Client: Which surface of the target does this minibinder cover? The target is a cyclic nucleotide-binding domain-containing protein from Thalassospira.

Target sequence: MLTLRDCIDFSDLSEEEILAIAECEHIPLLSALEEGESLVHTPRGRKQIAVMIDGQAEICERTGNTVHARHLRRVRDVFLNRFGKVVAGP

Starting binder, 69 residues: MSKKERRKAKYERMAEILESAEDSPPEIFLVYYYIMDRRLERLEKAGLLTPEEAALRKAFGEIAKAHLQ

Here is the predicted structure of the unmutated complex.
Amino acid sequence: MLTLRDCIDFSDLSEEEILAIAECEHIPLLSALEEGESLVHTPRGRKQIAVMIDGQAEICERTGNTVHARHLRRVRDVFLNRFGKVVAGP
Amino acid sequence: MSKKERRKAKYERMAEILESAEDSPPEIFLVYYYIMDRRLERLEKAGLLTPEEAALRKAFGEIAKAHLQ
């Protein structure tokens, strides 16, 4: 039987990436998956996803949720690494 | 798992889902179809889409159209 897990598994996004988008946009997980898939296959769309995740991490940092901020930044880094080289500091 | 093995696993799961597609929540099915159709389109443009995958794409598309009517 078709499940949300099947949609995630067939996608080019991880569950963590989809959750981050949903958190950033305040939308249901299924909607975040659809949006993420619409964006993930172009460089501009991938940059938009990375900006969303980074922006949410920044909010978490400012509001004291530093553990979650670090998690989101890890999610962003893994995401970008999958789709090509990321100029990482230092 | 090799790239070929992952692709075959995806094909097998697609066929399995099709067998029970009428039982699937329409909202979830339409998102699955969206993702699947875009992937298979990319394979087609690259000249890599198999006849079996094309048949599955068509079958899923008919169900998707029924949900949108």

Consultant: It covers the target's N-terminal stretch, including Leu2, Asp6, Cys7, Phe10 and Asp12, and a neighbouring stretch from Leu30 to His41. Two binder helices and the loop between them face this mix of nonpolar and acidic residues. All structures and binding outcomes here are computed, not measured. Each trial mutates the best binder so far, called the template.

Client: The first trial is Tyr32Glu + Ile35His, in the second helix. Tyr32 touches the target's Leu2, Asp6, Cys7 and Phe10, and Ile35 its Cys7, Phe10, Ser11, Leu33 and Glu37. What happens?

Consultant: The modelled interaction gets much weaker. Glu32 loses the target's Asp6, and His35 retains only Glu37. Polar side chains probably suit this largely nonpolar patch poorly, especially an acid close to Asp6.

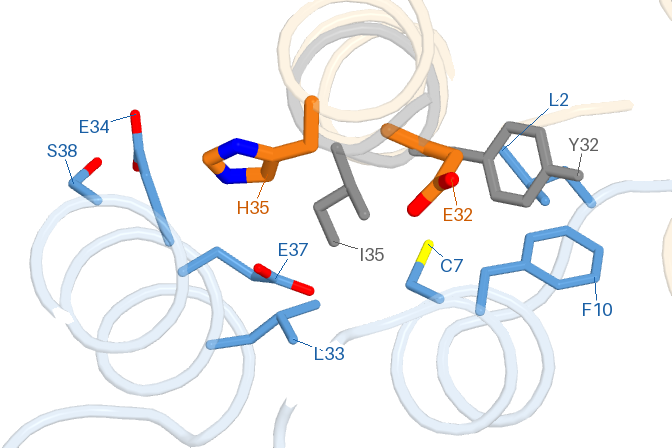
Ile35His and Tyr32Glu near the target's Leu2, Cys7, Phe10 and Glu37, with old side chains gray, new ones orange and target residues blue. Throughout, dashed lines are the polar contacts of just the one model drawn; only those that persist from model to model count as bonds in the text.

Client: What about Lys10Gln + Tyr32Lys? Lys10, in the first helix, shares the target's Phe10 with Tyr32.

Consultant: Predicted binding falls sharply, and the binder cannot be placed reliably, so its contacts are unknown. Trading an aromatic ring for a charge at 32 is a plausible cause, though Gln10 may contribute.

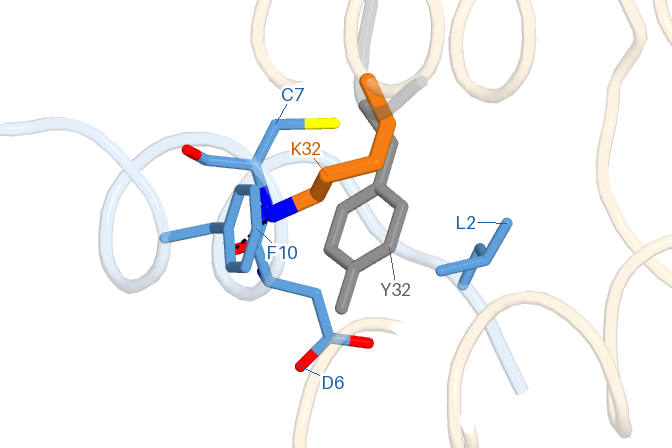
Tyr32Lys with the target's Leu2, Asp6, Cys7 and Phe10.

Client: Met14Tyr + Ser20Asn changes the first helix, where Met14 rests on the target's Phe10 and Ser20 grazes its Met1. How does it fare?

Consultant: The modelled interaction gets stronger, making this the template. Tyr14 stays on Phe10, while Asn20 has no lasting contact. Binder Ser24 gains a hydrogen bond to the target's Leu2 backbone and Ile28 reaches Thr3 and Leu4, although some packing on Asp6 and Phe10 goes. A better seat on the N-terminus may explain it, but neither mutation can be credited alone.

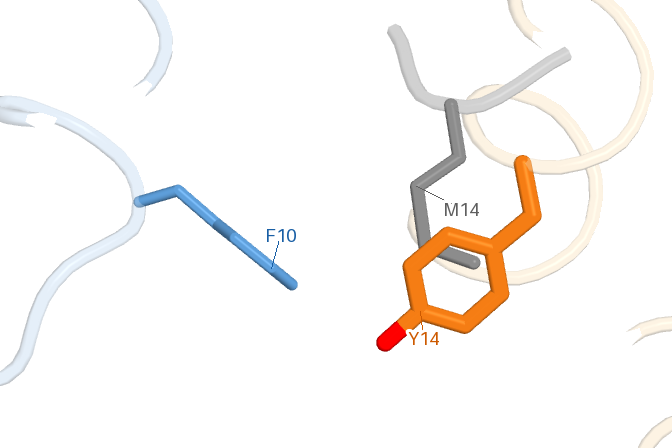
Met14Tyr beside the target's Phe10.

Client: And Arg6Tyr + Tyr32Ala? Arg6 has no regular partner, and Tyr32 now touches the target's Leu2, Cys7 and Phe10.

Consultant: The modelled interaction is far weaker. Tyr6 finds no partner either, Ala32 reaches only Phe10, and binder Met36 and Arg39 stop packing on that ring. A methyl group probably cannot fill the space tyrosine leaves.

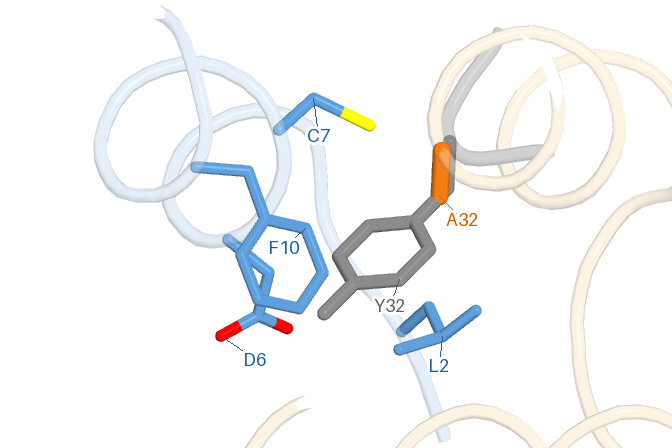
Tyr32Ala with the target's Leu2, Asp6, Cys7 and Phe10.

Client: Take Tyr14Met + Arg39Tyr. Both old residues touch the target's Phe10. Arg39, in the second helix, also hydrogen-bonds to its backbone and forms a salt bridge with Asp12.

Consultant: This strengthens the modelled interaction, so the template now carries Asn20 and Tyr39, with Met14 restored. Met14 and Tyr39 both pack on Phe10, and binder Lys10 returns to it. Enclosing that ring may outweigh the lost polar bonds, since exposed salt bridges compete with water and often contribute little.

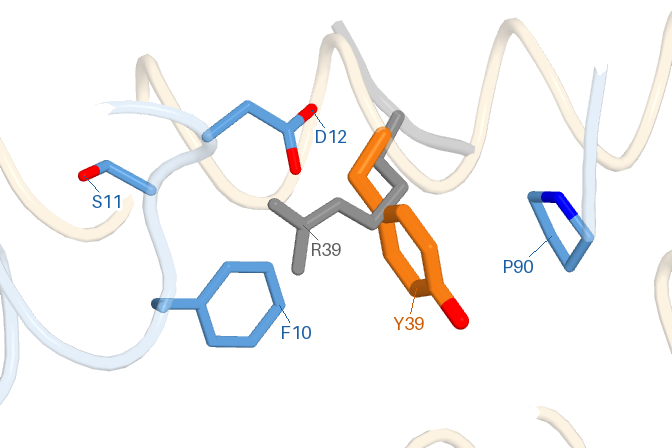
Arg39Tyr with the target's Phe10, Ser11 and Asp12.

Client: Does Val31Leu + Ile35Leu help? Val31 touches the target's Leu30, and Ile35 still spans Cys7, Phe10, Ser11, Leu33 and Glu37.

Consultant: No, the modelled interaction weakens. Leu31 adds the target's Cys7, Leu33 and Glu34, but Leu35 loses Ser11 and Leu33. Both remain hydrophobic, so shape may matter more here than extra reach.

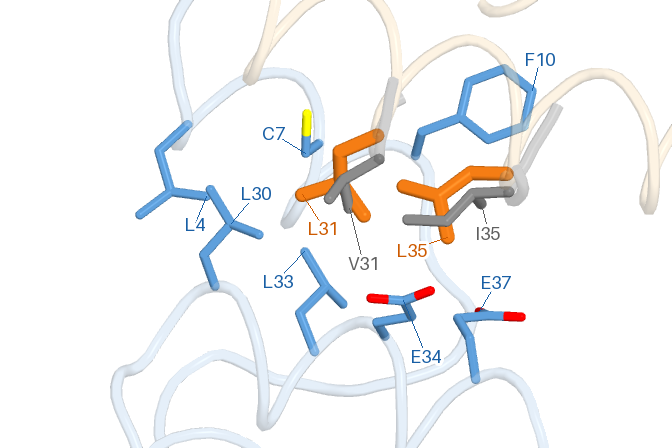
Ile35Leu and Val31Leu near the target's Cys7, Phe10, Leu30 and Leu33.

Client: How about Arg6Tyr + Arg13Lys, in the first helix? Arg6 is unengaged, and Arg13 forms a salt bridge with the target's Asp6.

Consultant: The result is a weaker modelled interaction. Lys13 preserves the bridge, Tyr6 remains without a partner, and binder Pro25 picks up the target's Met1. These contacts do not explain the decline.

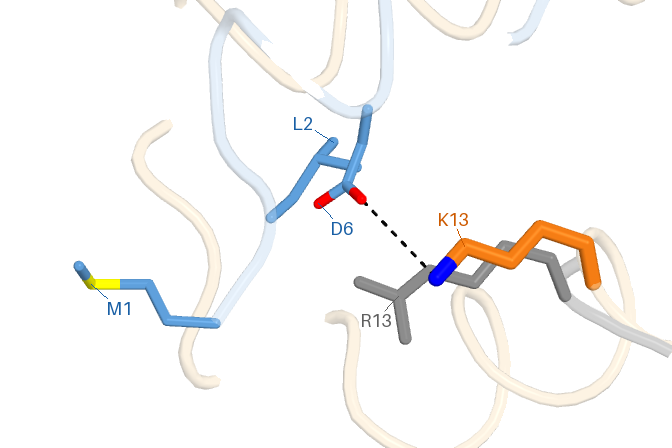
Arg13Lys with the target's Met1, Leu2 and Asp6.

Client: In Ile28Gln + Tyr34Arg, both sites are in the second helix. Ile28 lies against the target's Leu2 and Thr3, and Tyr34 against its Glu34.

Consultant: Predicted binding declines. Arg34 gains a salt bridge with Glu34, but Gln28 leaves its partners for Leu4. Binder Ile35 also loses Cys7 and Ser11, and Arg42 its bridge to Asp12. The new charge pair apparently cannot make up for these losses.

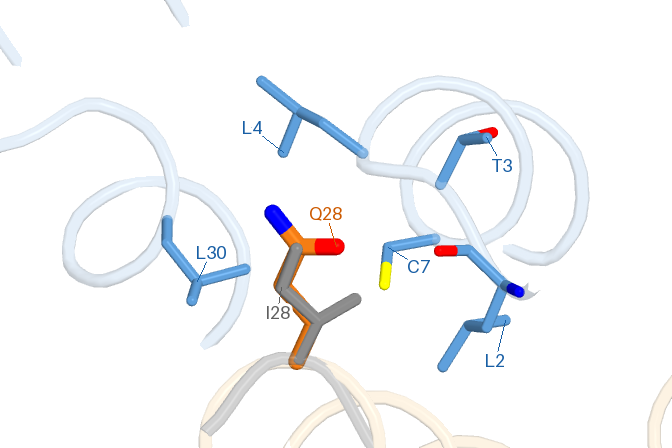
Ile28Gln with the target's Leu2, Thr3 and Leu4.

Client: What does Tyr34Asn + Ile35Tyr do? These neighbours cover the target's Glu34 and the patch around Cys7, Phe10 and Leu33, respectively.

Consultant: It weakens the modelled interaction greatly. Asn34 has no steady partner. Tyr35 keeps the isoleucine's contacts except Ser11, but binder Arg42 lets go of the target's His41. The bulky ring may shift the helix, or the missing ring at 34 may be responsible.

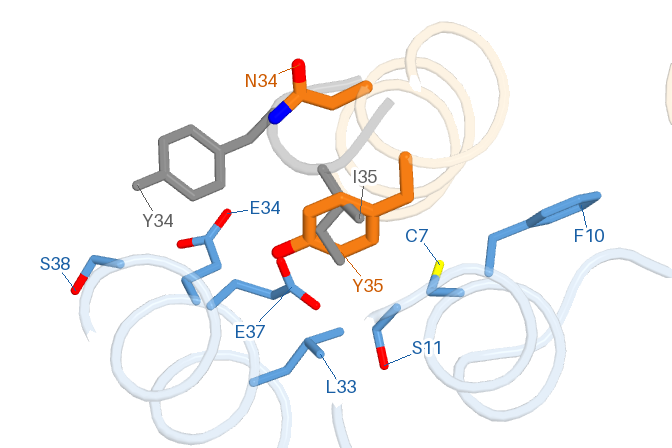
Ile35Tyr and Tyr34Asn near the target's Cys7, Phe10, Leu33 and Glu34.

Client: Consider Lys10Glu + Arg13Ile. Lys10 leans on the target's Phe10, and Arg13 pairs with its Asp6.

Consultant: The modelled interaction becomes much weaker. Neither replacement holds a target contact. Removing two positive charges and adding a negative one probably works against binding to this acidic surface.

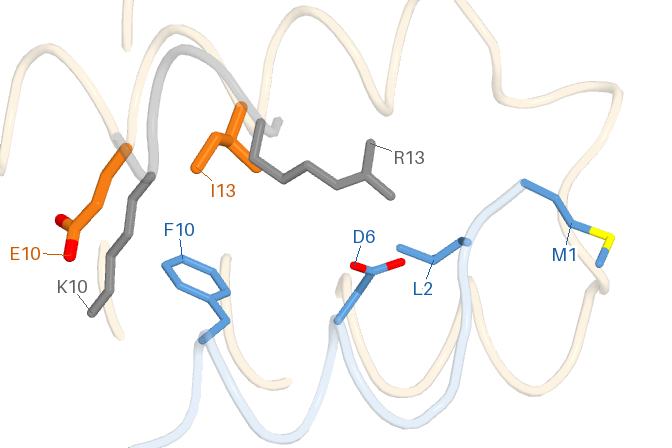
Arg13Ile and Lys10Glu with the target's Asp6 and Phe10.

Client: And Glu27Val + Leu43Phe, both in the second helix? Glu27 rests on the target's Leu30, while Leu43 has no consistent contact.

Consultant: Modelled binding is far weaker, with no dependable placement of the binder. Valine might be too short to reach Leu30 well, or phenylalanine might disturb the binder's fold, but both are guesses.

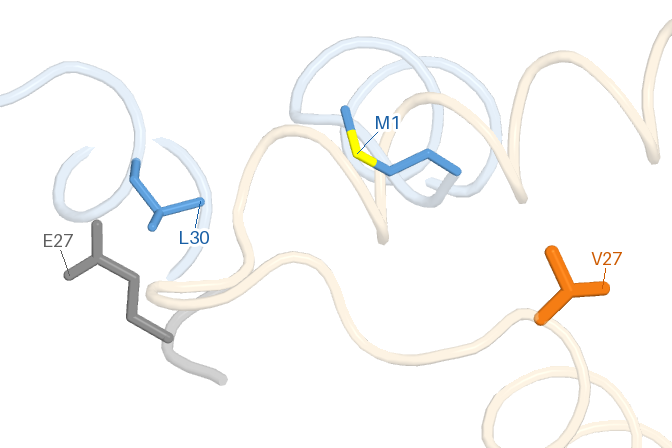
Glu27Val laid onto the earlier design's pose, with the target's Met1 and Leu30.

Client: Where does Ile28Gln + Tyr39Arg lead? Ile28 covers the target's Leu2 and Thr3, and Tyr39 its Phe10.

Consultant: To a much weaker modelled interaction. Arg39 recovers its bonds to Asp12 and the Phe10 backbone, but Gln28 moves to Leu30, which binder Glu27 loses. Glutamine again abandons Leu2, suggesting that position 28 needs a nonpolar side chain. Losing Tyr39 may add to the cost.

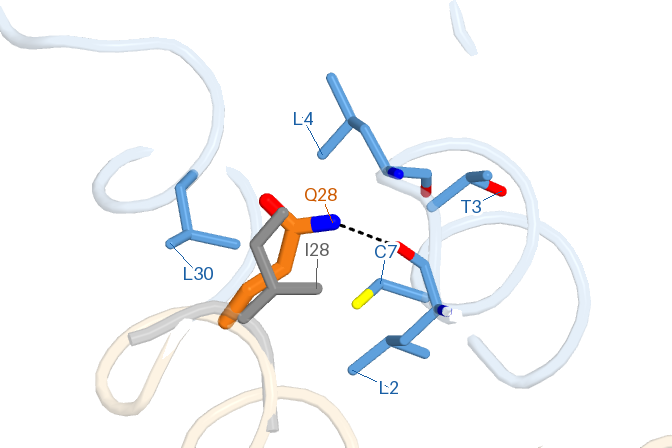
Ile28Gln with the target's Leu2, Thr3 and Leu30.

Client: What of Arg13Lys + Arg42Gln? Arg13 bridges to the target's Asp6. Arg42, in the second helix, bridges to Asp12 and both packs against and hydrogen-bonds to His41.

Consultant: The modelled interaction gets weaker. Lys13 keeps its bridge and packs on Asp6, whereas Gln42 holds neither partner. That points toward position 42, where glutamine lacks arginine's charge and reach.

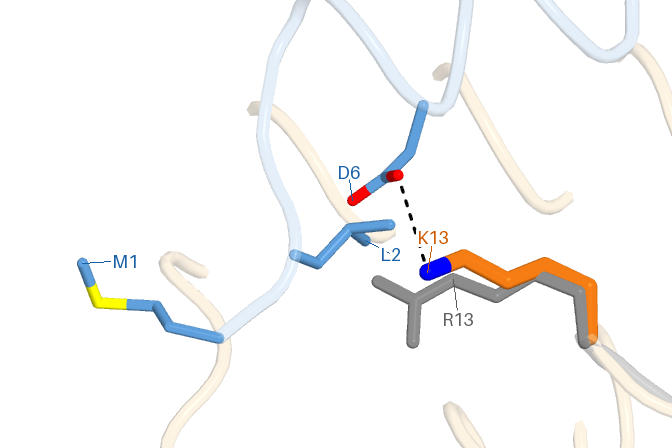
Arg13Lys beside the target's Met1, Leu2 and Asp6.

Client: Suppose the pair is Tyr34Leu + Arg42Gln, replacing the ring on the target's Glu34 and the arginine on its Asp12 and His41.

Consultant: Binding is predicted to weaken. Leu34 only brushes Glu34, and Gln42 is again disengaged. Binder Arg38 moves against His41, but this probably does not replace the lost links.

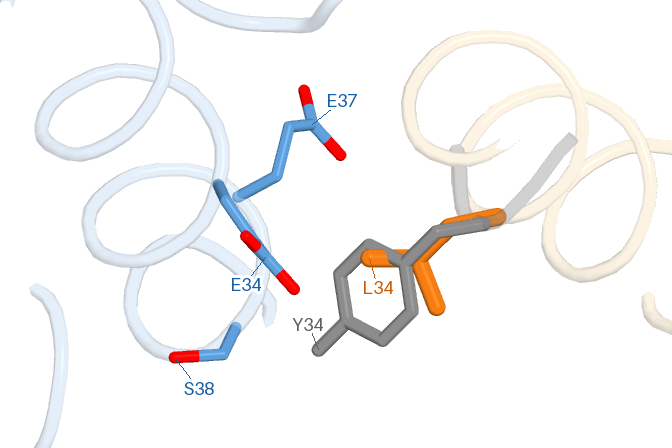
Tyr34Leu with the target's Glu34, Glu37 and Ser38.

Client: How does Ile28Ala + Arg38Ala turn out? Ile28 sits on the target's Leu2 and Thr3, and Arg38, further along the helix, skims Glu37, Ser38 and His41.

Consultant: The modelled interaction weakens sharply. Ala28 makes only glancing contacts and Ala38 no steady ones. Binder Ser24 and Phe29 also lose the target's Leu2, so Ile28 may organize the packing there, though the lost charge at 38 could matter too.

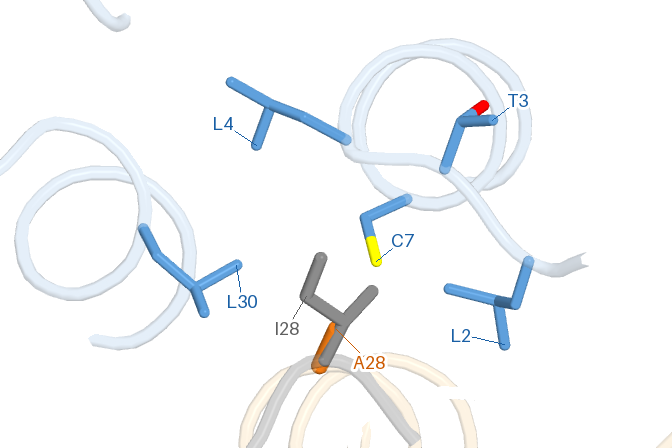
Ile28Ala with the target's Leu2, Thr3, Cys7 and Leu30.

Client: And Glu27Val + Arg38Glu? Glu27 contacts the target's Leu30, and Arg38 lies lightly against the region around Glu37.

Consultant: Again the modelled interaction is far weaker. Val27 hardly reaches Leu30, and Glu38 has no stable partner. Binder Tyr34 loses the target's Glu34, and Ile35 loses Cys7 and Ser11. Repulsion from the target's glutamates could be loosening the helix, although Val27 appears in two poor variants.

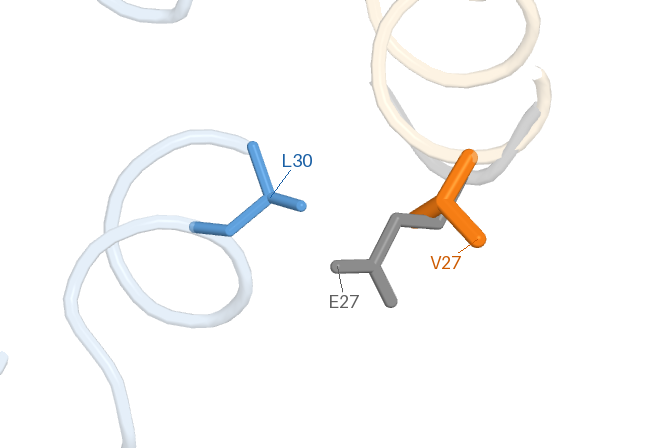
Glu27Val beside the target's Leu30.

Client: Ser24Thr + Val31Ser changes a loop residue on the target's Leu2 and a helix residue on its Leu30. What follows?

Consultant: A large drop in predicted binding. Thr24 stays on Leu2, while Ser31 gives up Leu30 and hydrogen-bonds to Glu34. That bond is probably a poor exchange for nonpolar packing.

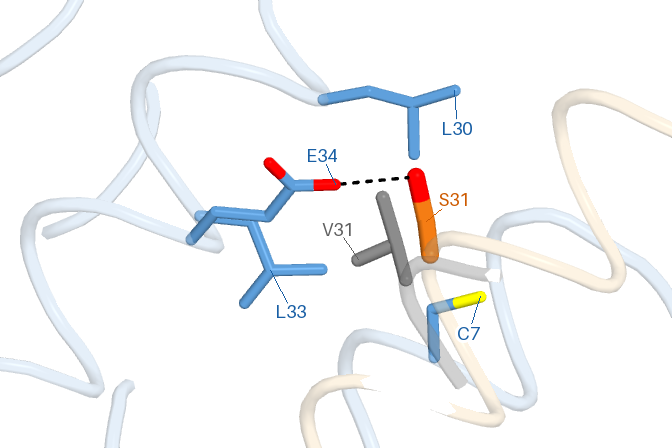
Val31Ser with the target's Leu30, Leu33 and Glu34.

Client: What about Glu27Lys + Arg38Trp, at the residue on the target's Leu30 and the one skimming Glu37, Ser38 and His41?

Consultant: The modelled interaction is much weaker, and no trustworthy arrangement emerges. Tryptophan could crowd the interface, or lysine could be unfavorable at the helix's positively polarized N-terminal end. There are no reliable contacts to settle it.

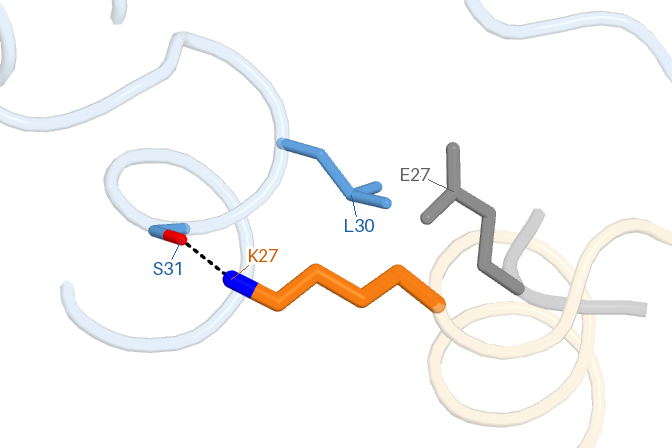
Glu27Lys with the target's Leu30 and Ser31.

Client: And Arg13Lys + Ile28Leu? Arg13 pairs with the target's Asp6, and Ile28 meets its Leu2 and Thr3.

Consultant: The modelled interaction is essentially unchanged, and the template stays. Lys13 keeps the bridge. Leu28 holds both partners and adds Leu4 and Leu30, while binder Ile35 loses Cys7. Preserving charge at one site and hydrophobic bulk at the other probably explains the tolerance.

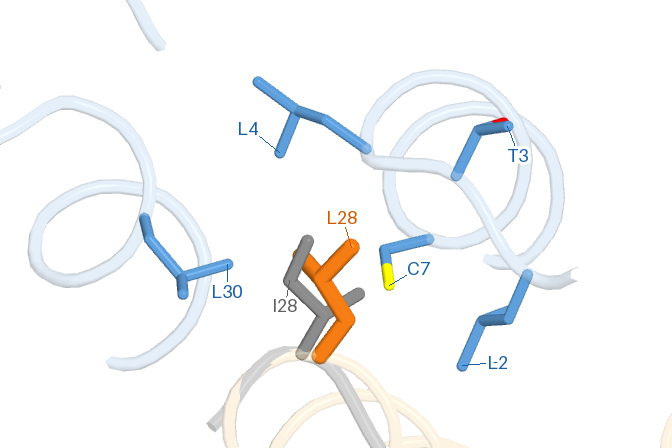
Arg13Lys's companion mutation, Ile28Leu, with the target's Leu2, Thr3, Leu4 and Leu30.

Client: Which design is best overall?

Consultant: The template from the fifth trial, carrying Ser20Asn + Arg39Tyr. Its modelled interaction is far stronger than the starting binder's, and its interface is predicted with confidence.

Final sequence: MSKKERRKAKYERMAEILENAEDSPPEIFLVYYYIMDRYLERLEKAGLLTPEEAALRKAFGEIAKAHLQ

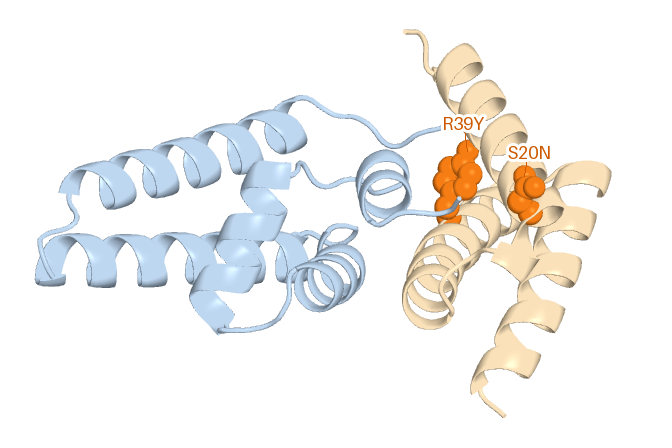
The whole final complex, with the target pale blue, the binder pale orange and side chains that differ from the start as orange spheres.

Client: So what does this target want from a binder?

Consultant: The predictions favor close packing around its Leu2, Cys7 and Phe10. On the binder, that means tyrosine at 32, isoleucine at 35 and isoleucine or leucine at 28, with Met14 and Tyr39 helping enclose Phe10. Val31 and Glu27 cover the target's Leu30, and Tyr34 its Glu34. Around this core, they favor positive side chains: arginine or possibly lysine at 13 for Asp6, arginine at 42 for Asp12 and His41, and the existing Lys10 and Arg38.

They disfavor small or polar replacements in the core, reshaping position 35, acids facing the acidic surface, and giving up packing for a new polar bond. Because mutations come in pairs, each single-position preference remains an inference.